# Editing an antibody against an Alicyclobacillus FeS cluster biogenesis protein

The starting design was an antibody Fv, a heavy chain (HC) paired with a light chain (LC), modelled against an FeS cluster biogenesis domain-containing protein from Alicyclobacillus. All structures and judgments about binding here were computed, not measured.

Target: MMMMLLTERCSHQLSKVQLAKDSYIRLSAEYEGGGCGCSVAVQMKVDERISEDECSVANGISFLMDKHSQAVLGDSVFELDFKDHLGYVLKTPNETLAYGIRLEQ

Starting design: VH: EVQLVESGGGLVQPGGSLRLSCAASGYISRRSSINWVRQAPGKGLEWVGDILLRAGFTNYNQNFKDRFTISRDKSKNTAYLQMNSLRAEDTAVYYCARTGGPTPDTELEFYWGQGTLVTVSS VL: DIQMTQSPSSLSASVGDRVTITCRASESISSNDINKLNWFQQKPGKAPKLLIYSASTLLSGVPSRFSGSGSGTDFTLTISSLQPEDFATYYCHQSKSKTGAFGQGTKVEIK

In silico complex, binder last:
Amino acid sequence: MMMMLLTERCSHQLSKVQLAKDSYIRLSAEYEGGGCGCSVAVQMKVDERISEDECSVANGISFLMDKHSQAVLGDSVFELDFKDHLGYVLKTPNETLAYGIRLEQ
Amino acid sequence: EVQLVESGGGLVQPGGSLRLSCAASGYISRRSSINWVRQAPGKGLEWVGDILLRAGFTNYNQNFKDRFTISRDKSKNTAYLQMNSLRAEDTAVYYCARTGGPTPDTELEFYWGQGTLVTVSS
Amino acid sequence: DIQMTQSPSSLSASVGDRVTITCRASESISSNDINKLNWFQQKPGKAPKLLIYSASTLLSGVPSRFSGSGSGTDFTLTISSLQPEDFATYYCHQSKSKTGAFGQGTKVEIK
Repeated sequence: MMMMLLTERCSHQLSKVQLAKDSYIRLSAEYEGGGCGCSVAVQMKVDERISEDECSVANGISFLMDKHSQAVLGDSVFELDFKDHLGYVLKTPNETLAYGIRLEQ
Repeated sequence: EVQLVESGGGLVQPGGSLRLSCAASGYISRRSSINWVRQAPGKGLEWVGDILLRAGFTNYNQNFKDRFTISRDKSKNTAYLQMNSLRAEDTAVYYCARTGGPTPDTELEFYWGQGTLVTVSS
Repeated sequence: DIQMTQSPSSLSASVGDRVTITCRASESISSNDINKLNWFQQKPGKAPKLLIYSASTLLSGVPSRFSGSGSGTDFTLTISSLQPEDFATYYCHQSKSKTGAFGQGTKVEIK
């Protein structure tokens, strides 16, 4: 189960994005693997919802995550932050999951 | 302090099977993975495969995919290497190695266990 | 698969020598200015140890005589003044592809 929270910095940054009506922001996660860099990669892009997506609304913005990405990241409350020079940062209460994320349109 | 302990090595006959264990201590993040790497006597390092410890996703070196299986017990922070149809050329020290700490500074750190010797001989 | 080729396979050197080891990837292992290239040191009978990650970043506790450089496909490990404890085998390793890969190793021997 996905629950999204946004920091004030992130909400402000996202308020500058002109989203078309009925557009969603998809969070996608992949296990990259391959030796010592076995890290999880996270991407953000504007996308359309499909029936299998988990959806969470935060500050009036709808976020999607497909089944594969849910399996990679696990169930959690996720916080999306934004920091200068790092871009978007995805966290849980206990750890940072990804940073350097950019919103692709 | 992160520590990795391999176990399960030993002498096995050709065609036999053996399961290795890699027990990880310390904090295990959602990004933490365990790699299996082997080294035949006098030879270089050969990556066998890896597993994302909490979620269970795996990758394999294609040379081993038909005979070796990587798994884990999430509750024990332990990864396993199941080796089947063993051959003399599988004789090696098998290491596990852990990456993916909970912070950007530790994400790229790479910790090795001591290794466990597998000898395949009739 | 990304192949890693180290050069030389072995070398003989004296204490105090400058040693250079190269590693070439069959395709670029850089992404967003991050080089997914590591250097390991291994002494006989011991597990390998990480020296350098991201091509040029020294792990805490690694002596400053070790340095790494390069980007894309070509990378170099340099030992500026070889010490007795530096006689070992050195491996490069790429972590960009899902399968990972080690170079074949470079054995540094005392002359």

Numbering is sequential along each chain, and residues without an HC or LC label belong to the target.

The Fv sat across the target's glycine-rich loop, E32 to S39. CDR-H2 gathered around Y31, CDR-H1 reached L73 and the strand carrying E95 and L97, and CDR-H3 and the LC surrounded C36. Each variant was made from, and compared with, the best design so far, called the template.

## HC R30L and N59G

HC R30 hydrogen-bonded to the L73 backbone and lay against E95 and L97, while HC N59 grazed Y31 through G34. The variant ranked far lower and could not be placed reliably. Leucine cannot supply arginine's side-chain hydrogen bond, and glycine may loosen CDR-H2, so either could have been responsible.

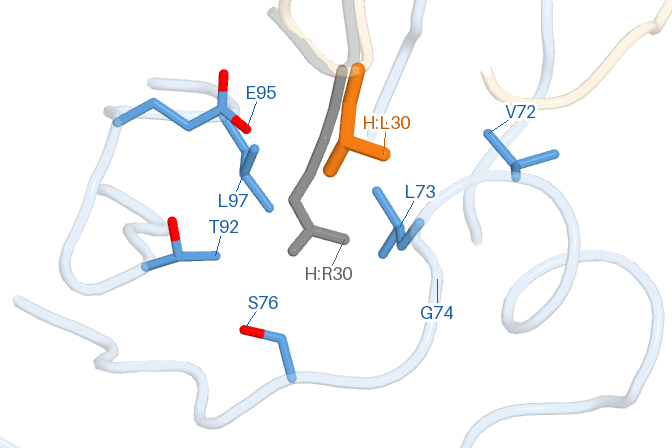
HC R30L near L73, E95 and L97, with the old side chain gray, the new one orange and target residues blue. These views use one predicted model apiece and draw its polar contacts as dashes; the text follows the consensus of the predictions, so the two can differ.

## HC N35Q and F110M

HC N35 only brushed G35, and HC F110 rested on C36. The ranking held level. The glutamine stayed marginal and the methionine kept the C36 contact, suggesting that this spot did not require a ring.

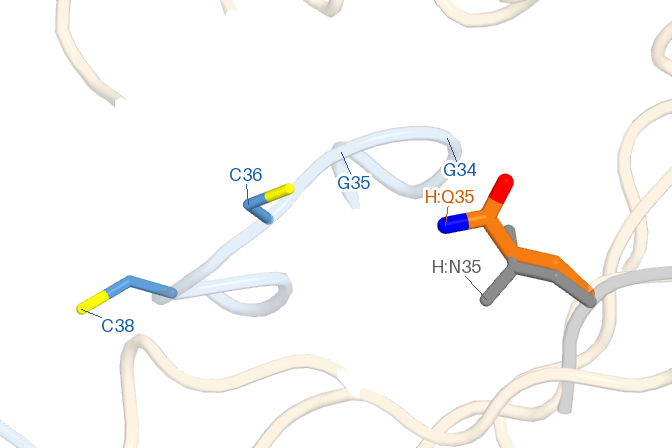
HC N35Q beside G34, G35 and C36.

## LC S95L

LC S95 also lay against C36. Leucine here was expected to make little difference. It reached both C36 and G37, but a glycine offers little surface for a greasy side chain to bury.

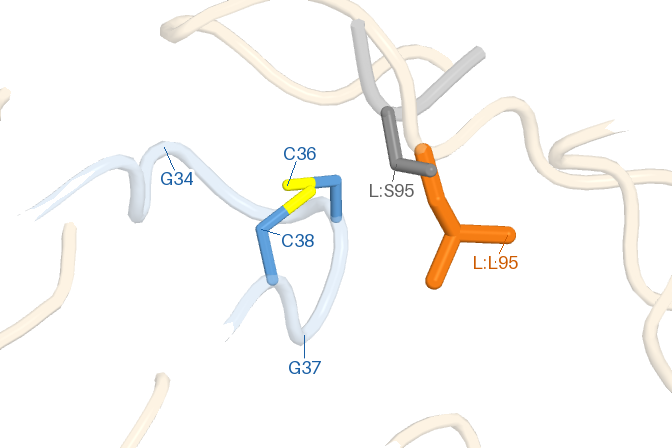
LC S95L with C36 and G37.

## LC S31K and G100S

LC S31 had no steady contact, and LC G100 skimmed G34. This pair ranked higher and became the template. LC K31 formed a salt bridge with E32, while LC S100 just reached G35. Pairing opposite charges is an appealing explanation, but HC D50 and HC T99 also gained loop contacts, and neither edit was tried alone.

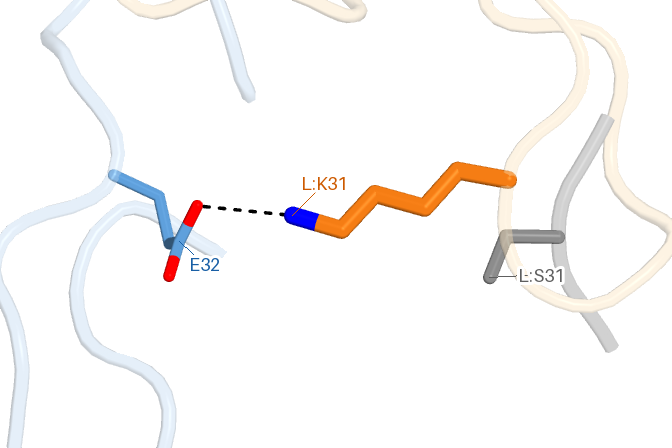
LC S31K and the target's E32.

## HC L52I and LC S100D

HC L52 nestled against Y31 and V40, and LC S100 sat at the fringe of G35. These edits were expected to hurt badly, and no dependable binding arrangement emerged. Isoleucine's branch near the backbone may have fitted poorly, or aspartate may have been unwelcome near a loop flanked by acidic residues.

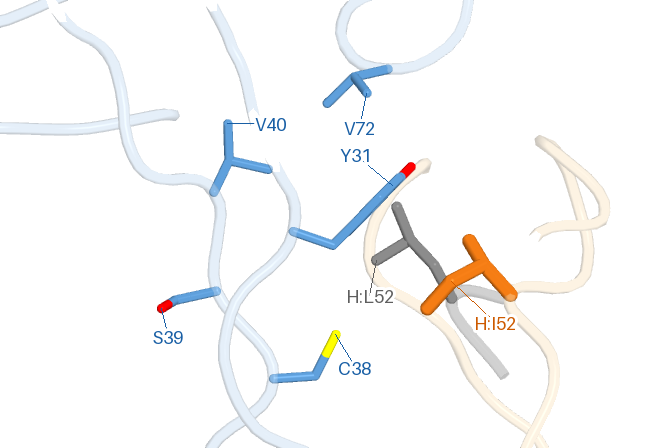
HC L52I among Y31, V40 and V72.

## HC R30F and LC S97L

In this template, HC R30 hydrogen-bonded to the L73 and D75 backbones and touched E95 and L97. LC S97 grazed E32. The variant ranked about the same. The phenylalanine settled against V40, V72, L73 and L97, perhaps trading polar bonds for comparable hydrophobic contact. The leucine remained peripheral.

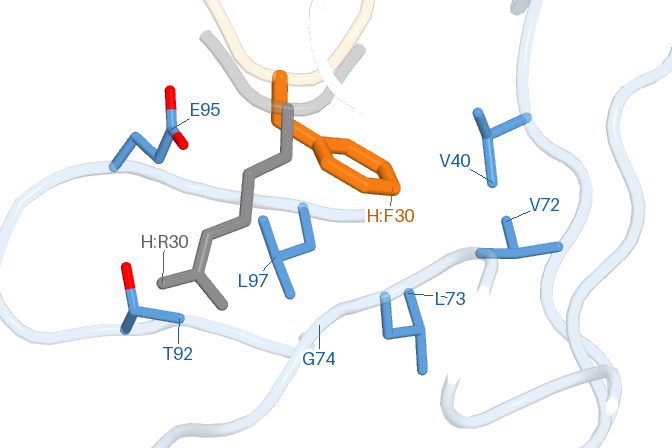
HC R30F with V40, V72, L73 and L97.

## HC G100Q and LC S95Y

HC G100 brushed G37, and LC S95 now rested on G35. Again the ranking was essentially unchanged. The glutamine hardly reached E95 and the tyrosine met C36. Contacts elsewhere came and went, with no apparent net benefit from the added bulk.

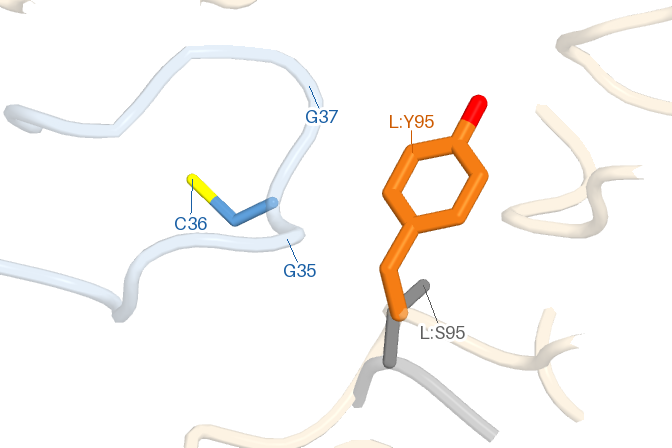
LC S95Y beside G35, C36 and G37.

## HC R30K and R31L

HC R30 still held the L73 and D75 backbones. HC R31 lay across V40 and L97 and hydrogen-bonded to the T96 backbone. Changing both was expected to help, and the pair was carried forward.

HC K30 formed a salt bridge with D75, and HC L31 fitted against V40, L73 and L97. HC S33 and HC G100 also gained hydrogen bonds to S39. Leucine plausibly suited that hydrophobic patch better than a charged group did, though the edits share the credit.

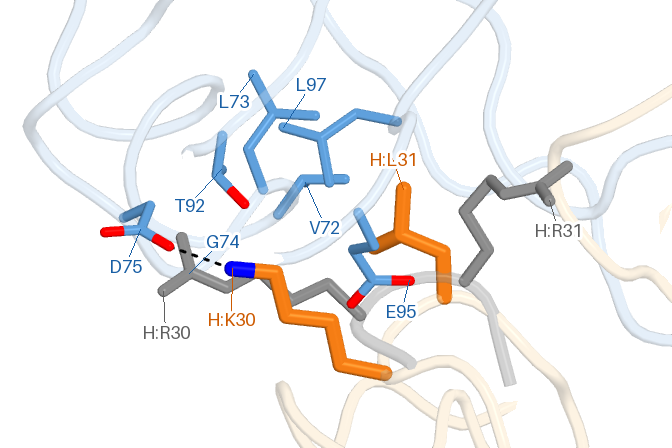
HC R30K and R31L near L73, D75, E95 and L97.

## HC L52S and N59F

HC L52 contacted Y31 and V40, while HC N59 skimmed Y31 and G33. The result ranked far below the template, with its position on the target uncertain. Serine would leave much of leucine's space empty, and phenylalanine might crowd the loop.

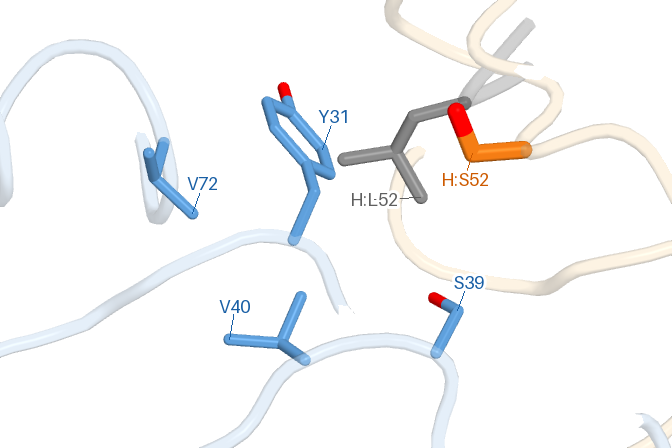
HC L52S with Y31, V40 and V72.

## HC F57R

The ring of HC F57 lay against Y31 and the helix residues H68, A71 and V72. Arginine was expected to hurt severely, and the model found no convincing placement. This single edit suggests that a charged, flexible chain is a poor substitute for a ring on this largely nonpolar surface.

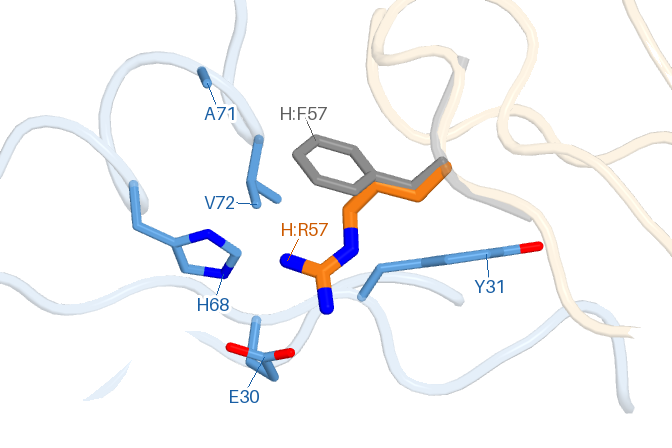
HC F57R overlaid on the template's pose, near Y31, H68, A71 and V72.

## HC D50R

HC D50 hydrogen-bonded to Y31 and the G34 backbone, close against G33 and G34. The arginine variant ranked far lower and lacked a trustworthy docking. A long, positive side chain probably could neither fit this tight space nor accept the hydrogen bonds that aspartate did.

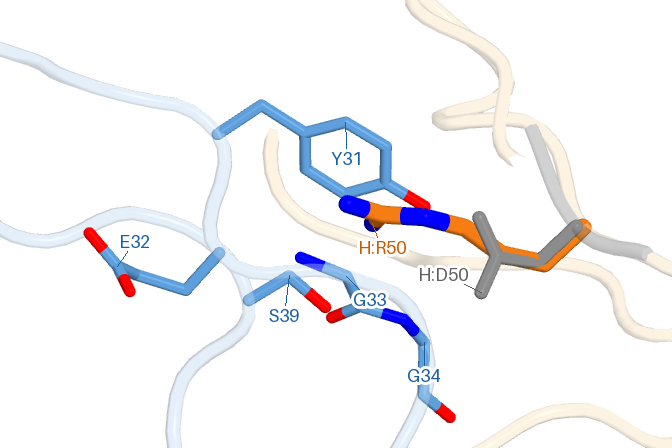
HC D50R overlaid on the template's pose, near Y31, G33 and G34.

## HC L52Y and N59K

These edits again replaced HC L52, against Y31 and V40, and the lightly engaged HC N59. The ranking fell steeply. Yet the tyrosine kept both contacts and added a hydrogen bond to the V72 backbone, and the lysine met Y31. Meanwhile HC S33 lost its hydrogen bonds to Y31 and S39, and HC Y27 its bond to E95. The larger residues may have gained contacts by displacing their neighbors.

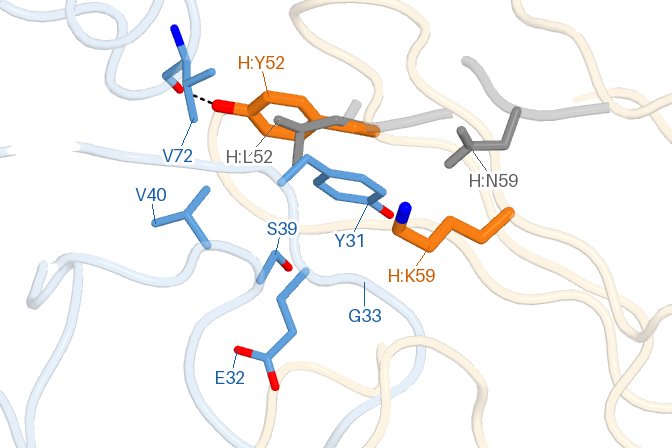
HC L52Y and N59K around Y31, V40 and V72.

## HC P102L

HC P102 rested on L97. Leucine was expected neither to help nor to hurt. It lay against G37 and made a backbone hydrogen bond there, while HC G100 and HC E107 lost backbone bonds to the loop. CDR-H3 seemed to have exchanged one grip for a similar one.

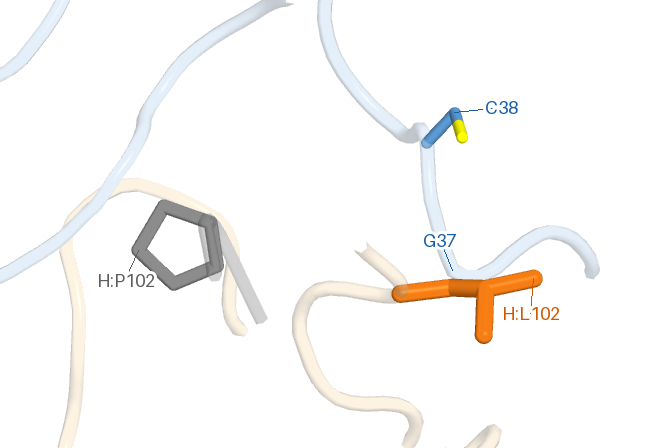
HC P102L near G37 and C38, with the old binder overlaid on the new pose.

## HC G100L and F110W

HC G100 hydrogen-bonded to S39 through its backbone, and HC F110 touched C36. The variant ranked level with the template. The leucine gave up the S39 bonds and the tryptophan met G35. A new backbone bond from HC G101 to G37 may have helped compensate.

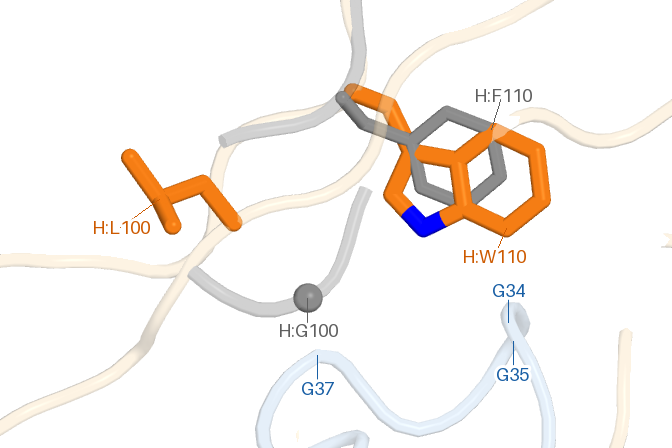
HC G100L and F110W near G34, G35 and G37, with the old binder overlaid on the new pose.

## HC E107W

HC E107 lay along G37, C38 and Y99, hydrogen-bonding to the G37 backbone and to Y99. Tryptophan ranked higher, giving a new template. It kept those three neighbors, added T96, L97 and A98, and hydrogen-bonded to the T96 backbone. The broad ring apparently bridged loop and strand well enough to outweigh the bonds to S39 lost elsewhere.

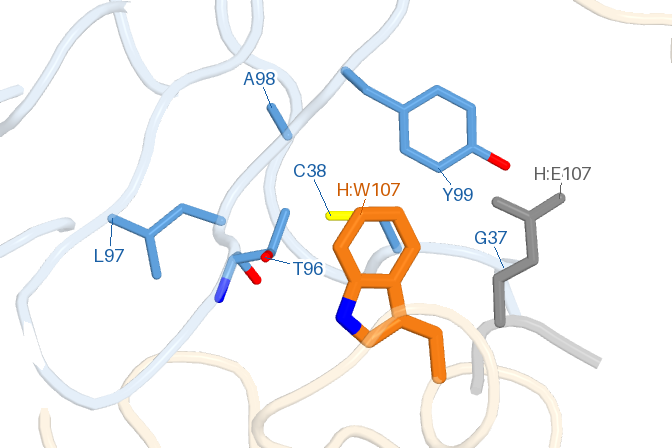
HC E107W between G37 and C38 and the T96 to Y99 strand.

## HC S29I and LC K36Y

Both positions were marginal, with HC S29 near E95 and LC K36 near C36 and G37. The pair was expected to hurt greatly. The isoleucine pressed against E95 and the tyrosine stayed at the edge, while HC K30 lost contact with L73 and E95, and HC L52 with V40. CDR-H1 may have shifted, but these contacts do not fully explain so large a drop.

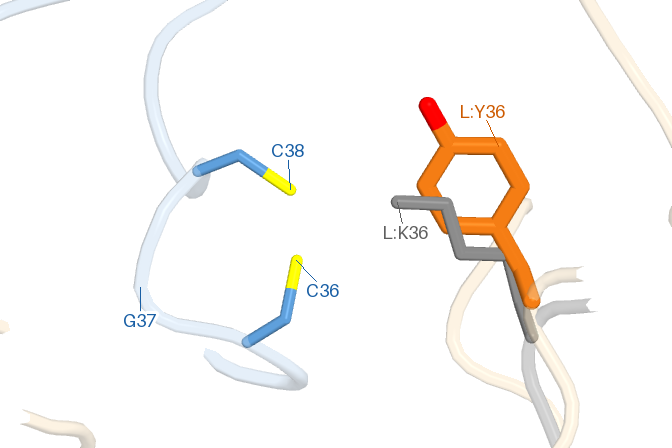
LC K36Y beside C36, G37 and C38.

## HC F57Y and W107E

HC F57 touched Y31, H68, A71 and V72, and HC W107 spanned loop and strand. This variant ranked lower, so the template stayed. The tyrosine lost A71, and the glutamate resumed its earlier contacts, giving up T96 through A98. Undoing the tryptophan's gain could account for the decline, which leaves the tyrosine's own effect unclear.

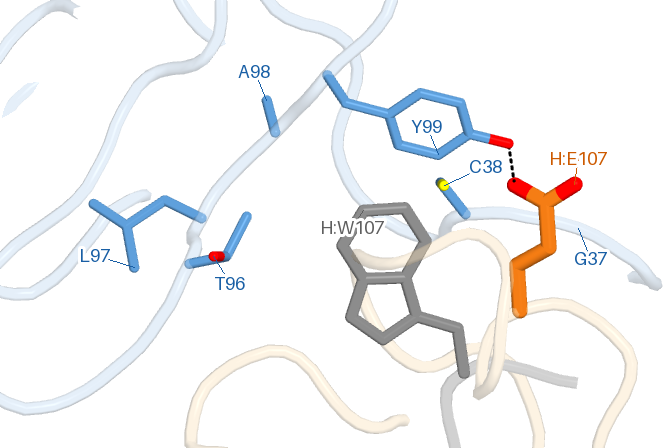
HC W107E with G37, C38 and T96 through Y99.

## The final design

The best design carried HC R30K, R31L and E107W with LC S31K and G100S. It ranked far above the start, with a confidently predicted interface.

Final design: VH: EVQLVESGGGLVQPGGSLRLSCAASGYISKLSSINWVRQAPGKGLEWVGDILLRAGFTNYNQNFKDRFTISRDKSKNTAYLQMNSLRAEDTAVYYCARTGGPTPDTWLEFYWGQGTLVTVSS VL: DIQMTQSPSSLSASVGDRVTITCRASESISKNDINKLNWFQQKPGKAPKLLIYSASTLLSGVPSRFSGSGSGTDFTLTISSLQPEDFATYYCHQSKSKTSAFGQGTKVEIK

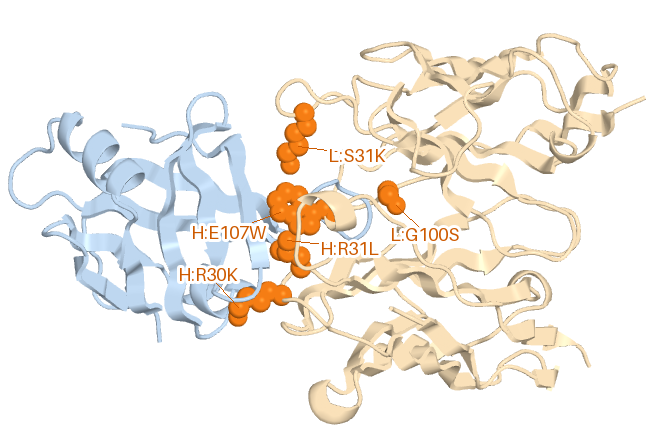
The final complex, with the target pale blue, the binder pale orange and side chains that differ from the start as orange spheres.

## What this target wants

The predictions favor a snug fit around Y31 and the glycine-rich loop: a short hydrogen-bond acceptor at HC 50, leucine at HC 52, and phenylalanine at HC 57 facing the helix. They also favor tryptophan at HC 107, joining the loop to the T96 to Y99 strand. With support only from paired edits, they point to leucine at HC 31 against V40 and L97, lysine at HC 30 near L73 and E95, and lysine at LC 31 opposite E32.

They argue against arginine at HC 50 or HC 57. Every variant altering HC L52 or HC N59 also ranked far lower, as did HC S29I with LC K36Y, although these edits always came in pairs. Extra bulk at LC 95 or HC 100, 102 and 110 was tolerated but brought no predicted gain in binding.